A binder for this site on the Pseudomonadota excisionase must satisfy several kinds of chemistry at once. Hydrophobic helical side chains need shelter from water, a short loop presents backbone groups that need hydrogen-bond partners, and charged residues lie close by. The binder considered here is an antibody Fv. All structures are computed, and every effect on binding is inferred from those models and their calculated interface quality, not from experiment.

Target sequence: MKNDYSIKNEVPAQSTLLSTRYVRLKLFSELTGYSVKALQRKIEDGIWREGQEYLRGPDGRILVDVLGYDKWVQS

Starting antibody: VH: QVQLVQSGAEVKKPGSSVKVSCKASGYTFTDYHMHWVRQAPGQGLEWMGWIDPEDGETQYNEKFKGRVTITADKSTSTAYMELSSLRSEDTAVYYCARLHGIEGYWGQGTTVTVSS VL: DIQMTQSPSSLSASVGDRVTITCKASQNIYFFFAWYQQKPGKAPKSLISSASRLQSGVPSRFSGSGSGTDFTLTISSLQPEDFATYFCQQFGSSPLTFGQGTKVEIK

A model of the two together, with the target as the first chain:
Amino acid sequence: MKNDYSIKNEVPAQSTLLSTRYVRLKLFSELTGYSVKALQRKIEDGIWREGQEYLRGPDGRILVDVLGYDKWVQS
Amino acid sequence: QVQLVQSGAEVKKPGSSVKVSCKASGYTFTDYHMHWVRQAPGQGLEWMGWIDPEDGETQYNEKFKGRVTITADKSTSTAYMELSSLRSEDTAVYYCARLHGIEGYWGQGTTVTVSS
Amino acid sequence: DIQMTQSPSSLSASVGDRVTITCKASQNIYFFFAWYQQKPGKAPKSLISSASRLQSGVPSRFSGSGSGTDFTLTISSLQPEDFATYFCQQFGSSPLTFGQGTKVEIK
Repeated sequence: MKNDYSIKNEVPAQSTLLSTRYVRLKLFSELTGYSVKALQRKIEDGIWREGQEYLRGPDGRILVDVLGYDKWVQS
Repeated sequence: QVQLVQSGAEVKKPGSSVKVSCKASGYTFTDYHMHWVRQAPGQGLEWMGWIDPEDGETQYNEKFKGRVTITADKSTSTAYMELSSLRSEDTAVYYCARLHGIEGYWGQGTTVTVSS
Repeated sequence: DIQMTQSPSSLSASVGDRVTITCKASQNIYFFFAWYQQKPGKAPKSLISSASRLQSGVPSRFSGSGSGTDFTLTISSLQPEDFATYFCQQFGSSPLTFGQGTKVEIK
């Protein structure tokens, strides 16, 4: 089943970053190589905070903020 | 220090299988995917697949579907790649790698030669 | 599959030269993009991730830029140890794919 790519949109070149800013946790895991469980532990342990590295979407699922992640990696 | 240490070179006949190991140390093995990438002589890099060692989930390049099996043993922090039905064009150096996170690391490579 | 096309395929340069290598993706991959260096007989080495993030231990003369489909690796002042083959890679869509490589040779 391919169901983890729902936030991807058709994007002109100048707006590319905005259309990929929020990705589902499983897609983020696949793209970055962190296991899903390792990412879940970051959220559960408060290492990642809502509004910083992730948001909870309207459907209750975790959306990783790729820009927030990038800031966190550099902190 | 992170290290990925692979098993030694192999010479195989067409139609047989090869299983390459990759022992990880210096990090939490189950926190990262392990990738397998190969490089034929004089050629570029070709992604074969990854495994999530935490739950055994895999993703394979469709080019190798049905011939590649990637596994992991959490107790020994070791990943394995098995390629079956070997052909001469499978002659390559095979790498395990931890990619795309904060830091990337590569194994030393395992040369697999397929010849009659 | 996303095709990654590097330019040039090879180049000759002298120590001290500024070297620019480009990589174009056939589809938008945002910034899910990496650069690798490989010397003959050795494993690849990770240079840059997320298009521009320099990996640990990589000299500051290396830099990466770009997003979307067009990416650039720059070596500001080429050193003897930089003669190698450089590969780009996308990881925004499966299967992960690499560029064909750019060989940087001594003039």

Numbering is sequential along each chain. H: and L: mark the heavy and light chains, and unprefixed residues belong to the target. Initially, the heavy chain follows the Thr32–Ser35 stretch and forms salt bridges with Lys26, Lys37 and Arg41, while light-chain aromatics cover Leu31 and Val66. Each variant is built on, and compared with, the best design so far, called the template.

Under L:Phe32→Val and L:Arg53→Asn, the interface is predicted to become weaker. In the template, the phenylalanine lies against Leu31 and Val66, and the arginine against Val73. The variant cannot be placed reliably on the target, so its contacts are unknown. Both replacements are shorter and may leave hydrophobic surface uncovered.

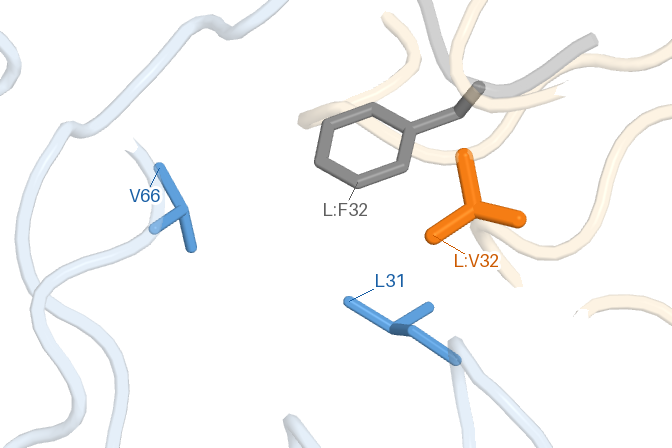
L:Phe32→Val beside Leu31 and Val66, with the old side chain gray, the new one orange and target residues blue. Here and below, any dashes link polar atoms that lie close in one sampled model; a bond that most other predictions lack is treated as absent in the text.

For the binder carrying H:Asp52→Leu and L:Tyr30→Leu, modelled association is disfavored relative to the template. The aspartate rests against Ser35 and the tyrosine against Thr16 and Thr20, all hydroxyl-bearing residues. No dependable complex emerges. Leucine may suit the polar surroundings of H:52 poorly, but the two changes cannot be separated.

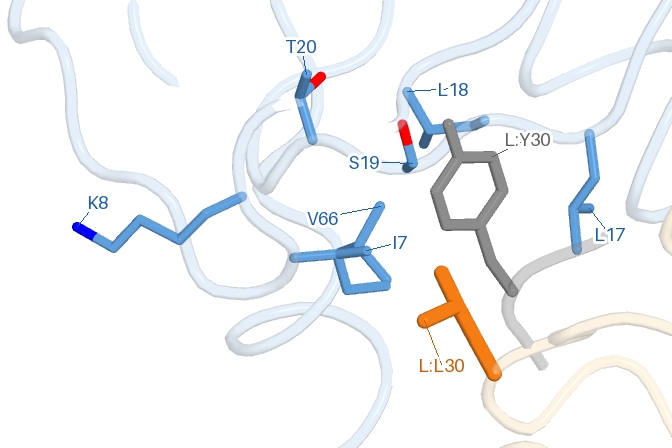
L:Tyr30→Leu near Leu17, Thr20 and Val66.

The variant with H:Tyr32→Phe and L:Gly92→Arg seems, by prediction, to bind less strongly than the template. The tyrosine contacts Tyr34, whereas the glycine only grazes Leu31. Although the new binding mode is uncertain, phenylalanine preserves the ring, making a long, charged side chain near Leu31 the more plausible difficulty.

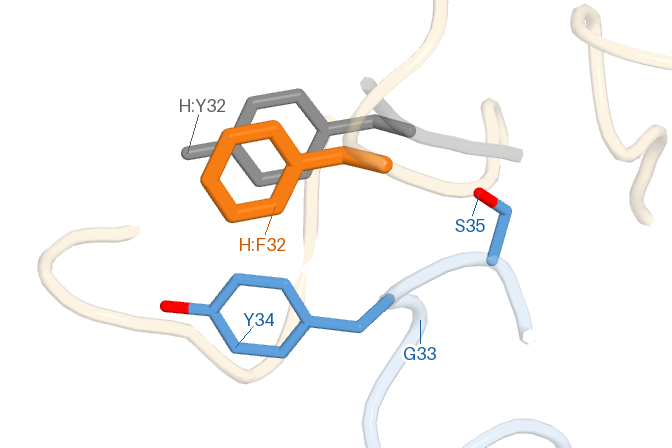
H:Tyr32→Phe beside Gly33, Tyr34 and Ser35.

Once H:Asp31→Phe and L:Gly92→Tyr are introduced, the computed interaction weakens. H:Asp31 hydrogen-bonds to Ser35 backbone to backbone, touches Ala38 and pairs with Arg41. Phenylalanine cannot form that salt bridge, and tyrosine adds bulk where glycine just reaches Leu31. Either could matter, and the model is too uncertain to show new contacts.

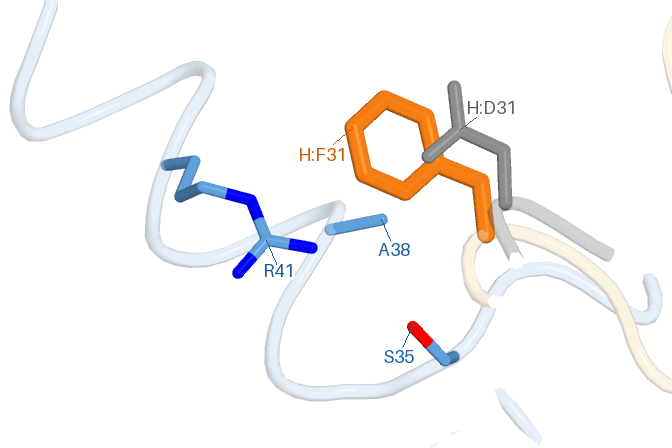
H:Asp31→Phe with Ser35, Ala38 and Arg41.

Under H:Tyr32→Met and H:Ile102→Thr, interaction with the target is expected to be essentially unaffected. Methionine retains the Tyr34 contact and also reaches Gly33, while threonine, branched like isoleucine, still meets Val73. An aromatic ring therefore appears dispensable at H:32. Without a gain, the template stays as it is.

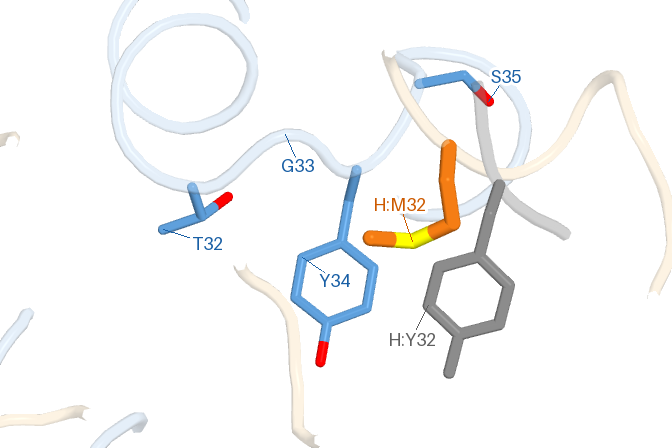
H:Tyr32→Met alongside Thr32, Gly33, Tyr34 and Ser35.

With H:Leu99→Phe and L:Ser93→Asn, the predicted interface becomes weaker. Both original residues are marginal to it, the leucine brushing Thr32 and Gly33 and the serine brushing Leu31. The variant has no well-defined placement. Larger side chains might disturb the two CDR3 loops, though these sparse contacts do not establish a cause.

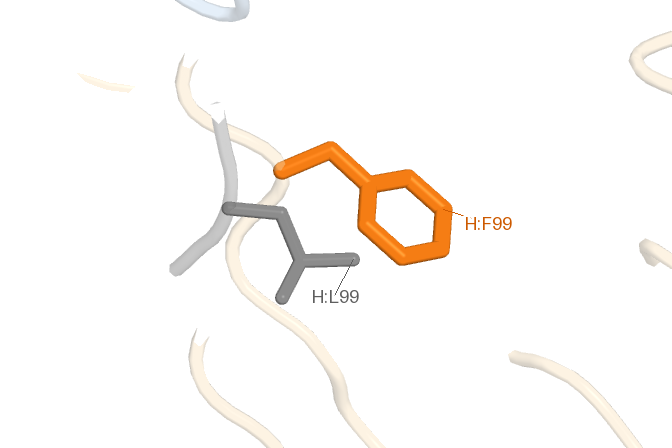
H:Leu99→Phe, with no target residue near enough to draw.

For the binder carrying H:Gly104→Ser and L:Pro95→Ser, computed association is favored over the template. Neither position contacts the target consistently, before or after. The gain appears at H:His100, which now hydrogen-bonds to the Thr32 backbone and lies against Gly33 and Tyr34. Replacing glycine and proline alters the conformations available to a backbone, so the CDR3 loops may settle differently. Both serines enter the template, and neither can be credited alone.

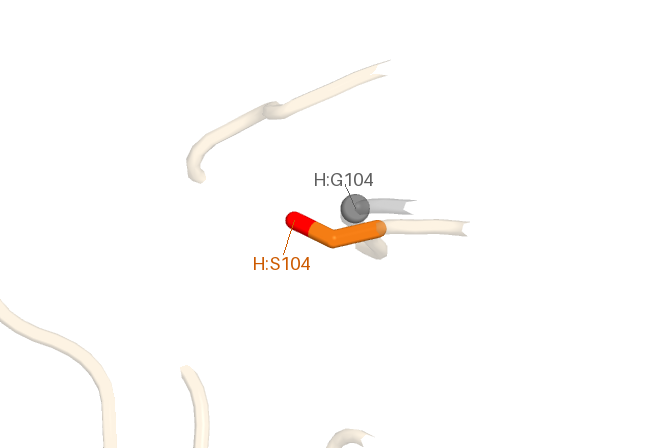
H:Gly104→Ser, with no target residue within drawing range.

The variant with H:Glu54→Gln and H:Leu99→Phe appears in the models to bind less strongly than this new template. Glutamine touches Lys37 as glutamate does, and phenylalanine remains at the fringe of Thr32 and Gly33. The losses lie elsewhere: H:His33 gives up a hydrogen bond to Ser29, and H:His100 loses its Thr32 backbone bond and Gly33 contact. Since both variants containing H:Phe99 fare worse, the ring may be unsettling these histidines.

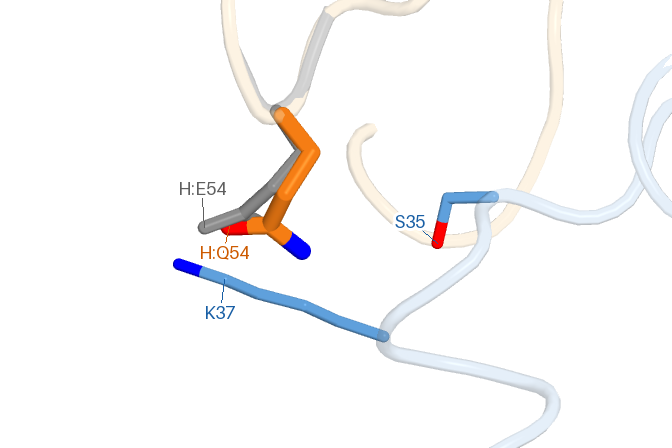
H:Glu54→Gln near Ser35 and Lys37, with the old binder superimposed on the new pose.

Once H:Tyr32→Pro and H:His100→Thr are introduced, the predicted interaction weakens sharply, and no credible complex is obtained. Both original residues contact Tyr34, and the histidine also engages Thr32 and Gly33. Threonine is probably too short to span that stretch, while proline may distort CDR-H1, whose backbone binds the same target loop.

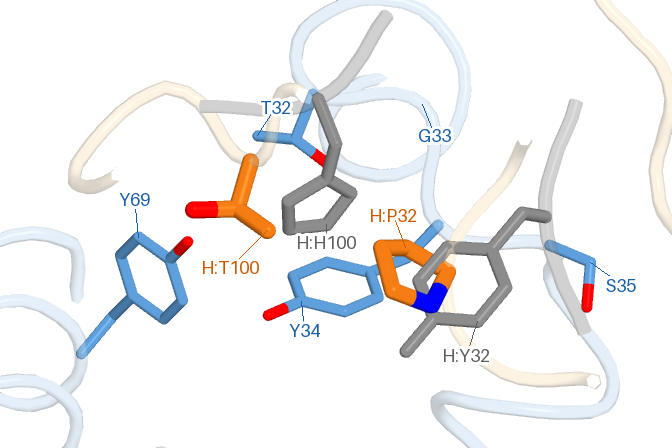
H:His100→Thr and H:Tyr32→Pro around Thr32–Ser35 and Tyr69.

Under L:Tyr30→Pro and L:Phe31→Leu, modelled binding is about unchanged. A glancing contact with Thr20 gives way to an equally light one with Leu31. The new leucine keeps Val66 and trades Asp70 for Leu31, while neighboring L:Phe32 gains Thr32 and loses Val66. This hydrophobic surface seems to accept more than one arrangement, and the template is retained.

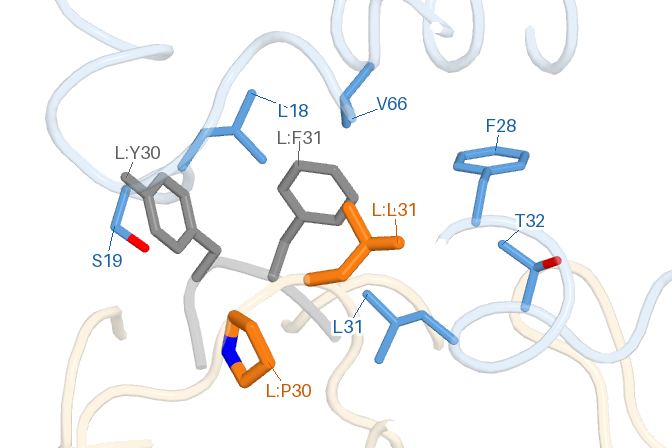
L:Phe31→Leu and L:Tyr30→Pro near Phe28, Leu31, Thr32 and Val66, with the old binder overlaid on the new pose.

With H:Ile102→Lys and L:Ile29→Leu, the computed interface becomes neither stronger nor weaker. Lysine maintains the Val73 contact, presumably through its methylene groups, and L:29 makes no lasting contact in either form. H:His100 and H:Gly101 lose their hydrogen bonds to Thr32, but the histidine gains one to Tyr34, L:Tyr30 reaches Leu17 and L:Phe32 reaches Thr32. These exchanges apparently cancel, and neither change is kept.

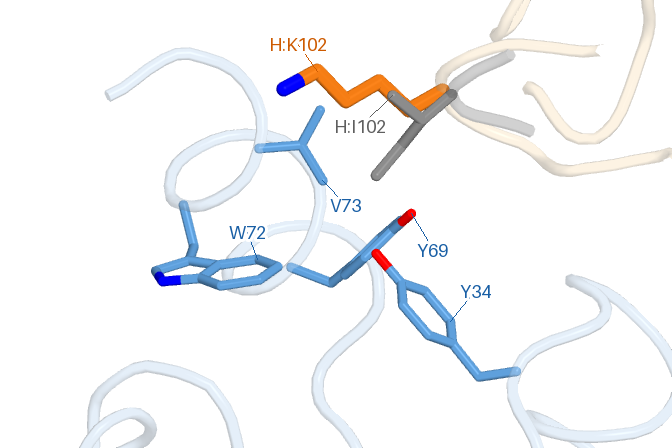
H:Ile102→Lys beside Tyr34, Tyr69, Trp72 and Val73.

For the binder carrying H:Tyr32→Lys and L:Gly92→Ala, predicted association is strongly disfavored, with no trustworthy placement on the target. Lysine introduces charge at the Tyr34 contact, where neutral methionine is tolerated. Alanine adds only a methyl group near Leu31, but L:92 may need a backbone conformation accessible mainly to glycine. Either explanation remains possible.

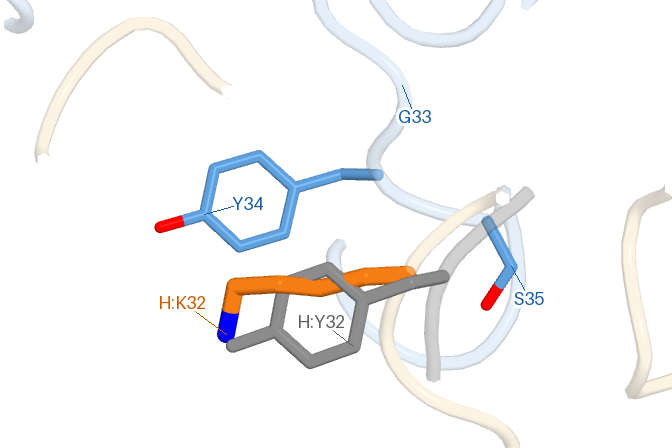
H:Tyr32→Lys next to Gly33, Tyr34 and Ser35.

The variant with L:Tyr30→Leu and L:Phe31→Thr seems, in computation, to bind about as strongly as the template. Leucine skims Leu17 where tyrosine skims Thr20, and threonine gives up the phenylalanine's contacts with Val66 and Asp70. That this costs so little suggests both positions are peripheral. The template again stands.

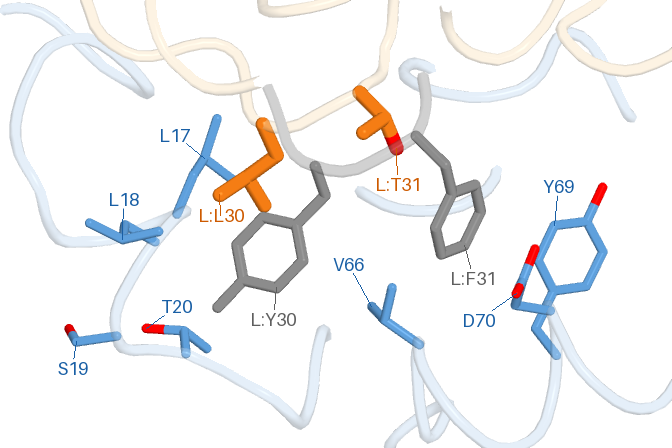
L:Tyr30→Leu and L:Phe31→Thr near Leu17, Thr20, Val66 and Asp70.

Once L:Tyr30→Leu and L:Gly92→Trp are introduced, the modelled interaction weakens greatly and the binding mode cannot be resolved. The original residues only graze Thr20 and Leu31, respectively. Because the same leucine is tolerated in the preceding variant, suspicion falls on tryptophan. Every replacement of L:Gly92 accompanies a predicted loss, consistent with tight space or a backbone requirement, although none is tested alone.

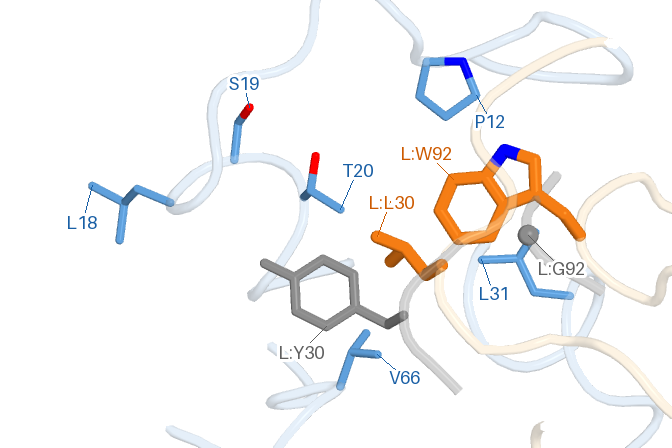
L:Tyr30→Leu and L:Gly92→Trp near Leu18, Thr20, Leu31 and Val66.

Under H:Gly101→Asn and L:Phe33→Leu, interaction with the target is predicted to be strongly favored. Asparagine preserves the glycine's backbone hydrogen bond to Thr32, adds close contact with Thr32 and Tyr69, and hydrogen-bonds to Tyr69. A small amide suits these hydroxyl-bearing neighbors and offers the most direct explanation. However, the antibody also shifts on the target, and L:33, though without steady contact before or after, may contribute indirectly. Both changes join the template.

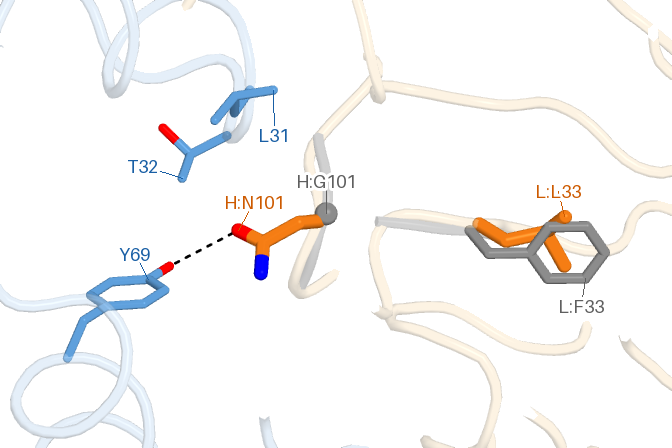
H:Gly101→Asn and L:Phe33→Leu with Leu31, Thr32 and Tyr69, the old binder superimposed on the new pose.

With H:Glu54→Gly and L:Phe91→Leu, the predicted interface becomes stronger. The glutamate's contact with Lys37 is replaced by a hydrogen bond from the glycine backbone, so an acid is evidently not required here. Leucine keeps the phenylalanine's contact with Leu31. As the antibody moves again, H:Asp31 adds a backbone hydrogen bond to Ser35, L:Tyr30 reaches Val66 and L:Phe32 reaches Phe28. The smaller residues may permit a closer fit, and both are retained.

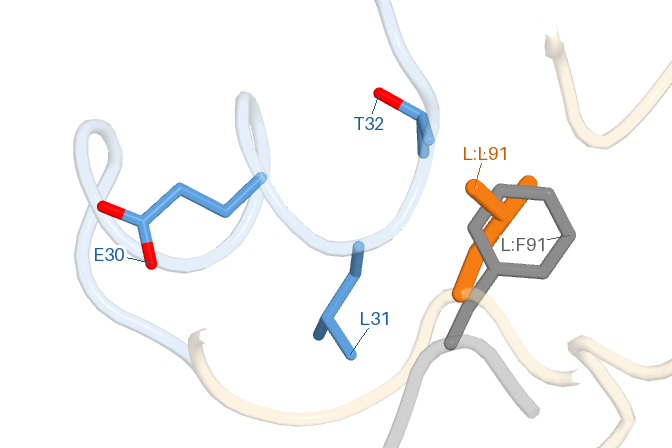
L:Phe91→Leu beside Glu30, Leu31 and Thr32.

This last variant is the best overall, with a confidently modelled interface and predicted binding far better than at the start. It combines H:Glu54→Gly, H:Gly101→Asn, H:Gly104→Ser, L:Phe33→Leu, L:Phe91→Leu and L:Pro95→Ser.

Final antibody: VH: QVQLVQSGAEVKKPGSSVKVSCKASGYTFTDYHMHWVRQAPGQGLEWMGWIDPGDGETQYNEKFKGRVTITADKSTSTAYMELSSLRSEDTAVYYCARLHNIESYWGQGTTVTVSS VL: DIQMTQSPSSLSASVGDRVTITCKASQNIYFFLAWYQQKPGKAPKSLISSASRLQSGVPSRFSGSGSGTDFTLTISSLQPEDFATYFCQQLGSSSLTFGQGTKVEIK

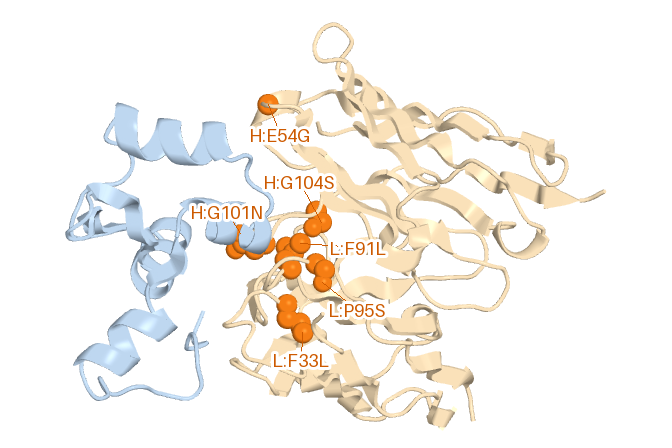
The whole final complex, with the target pale blue, the binder pale orange and side chains that differ from the start as orange spheres.

The predictions favor a binder that follows the Thr32–Ser35 stretch with hydrogen bonds, many involving backbone atoms. H:Thr30, H:Asp31, H:His33 and H:His100 carry this part of the interface, together with a small amide at H:101 that also reaches Tyr69. Around it, the preferred design has acids at H:31 and H:57 for Arg41 and Lys26, H:Asp52 bonded to the Val36 backbone, and glycine at H:54 beside Lys37. The hydrophobic surface of Phe28, Leu31 and Val66 is served by an aromatic ring at L:32, with leucine sufficing at L:91. Tyrosine or methionine suits H:32, while H:102, L:30 and L:31 accept varied side chains, and serines at H:104 and L:95 appear to help indirectly as a pair.

The models argue against replacing L:Gly92, placing phenylalanine at H:99, or putting proline or lysine at H:32. They also caution against shortening H:His100 or L:Phe32 and making H:31 or H:52 hydrophobic. Because every change is made in a pair, each of these position-specific preferences remains an inference.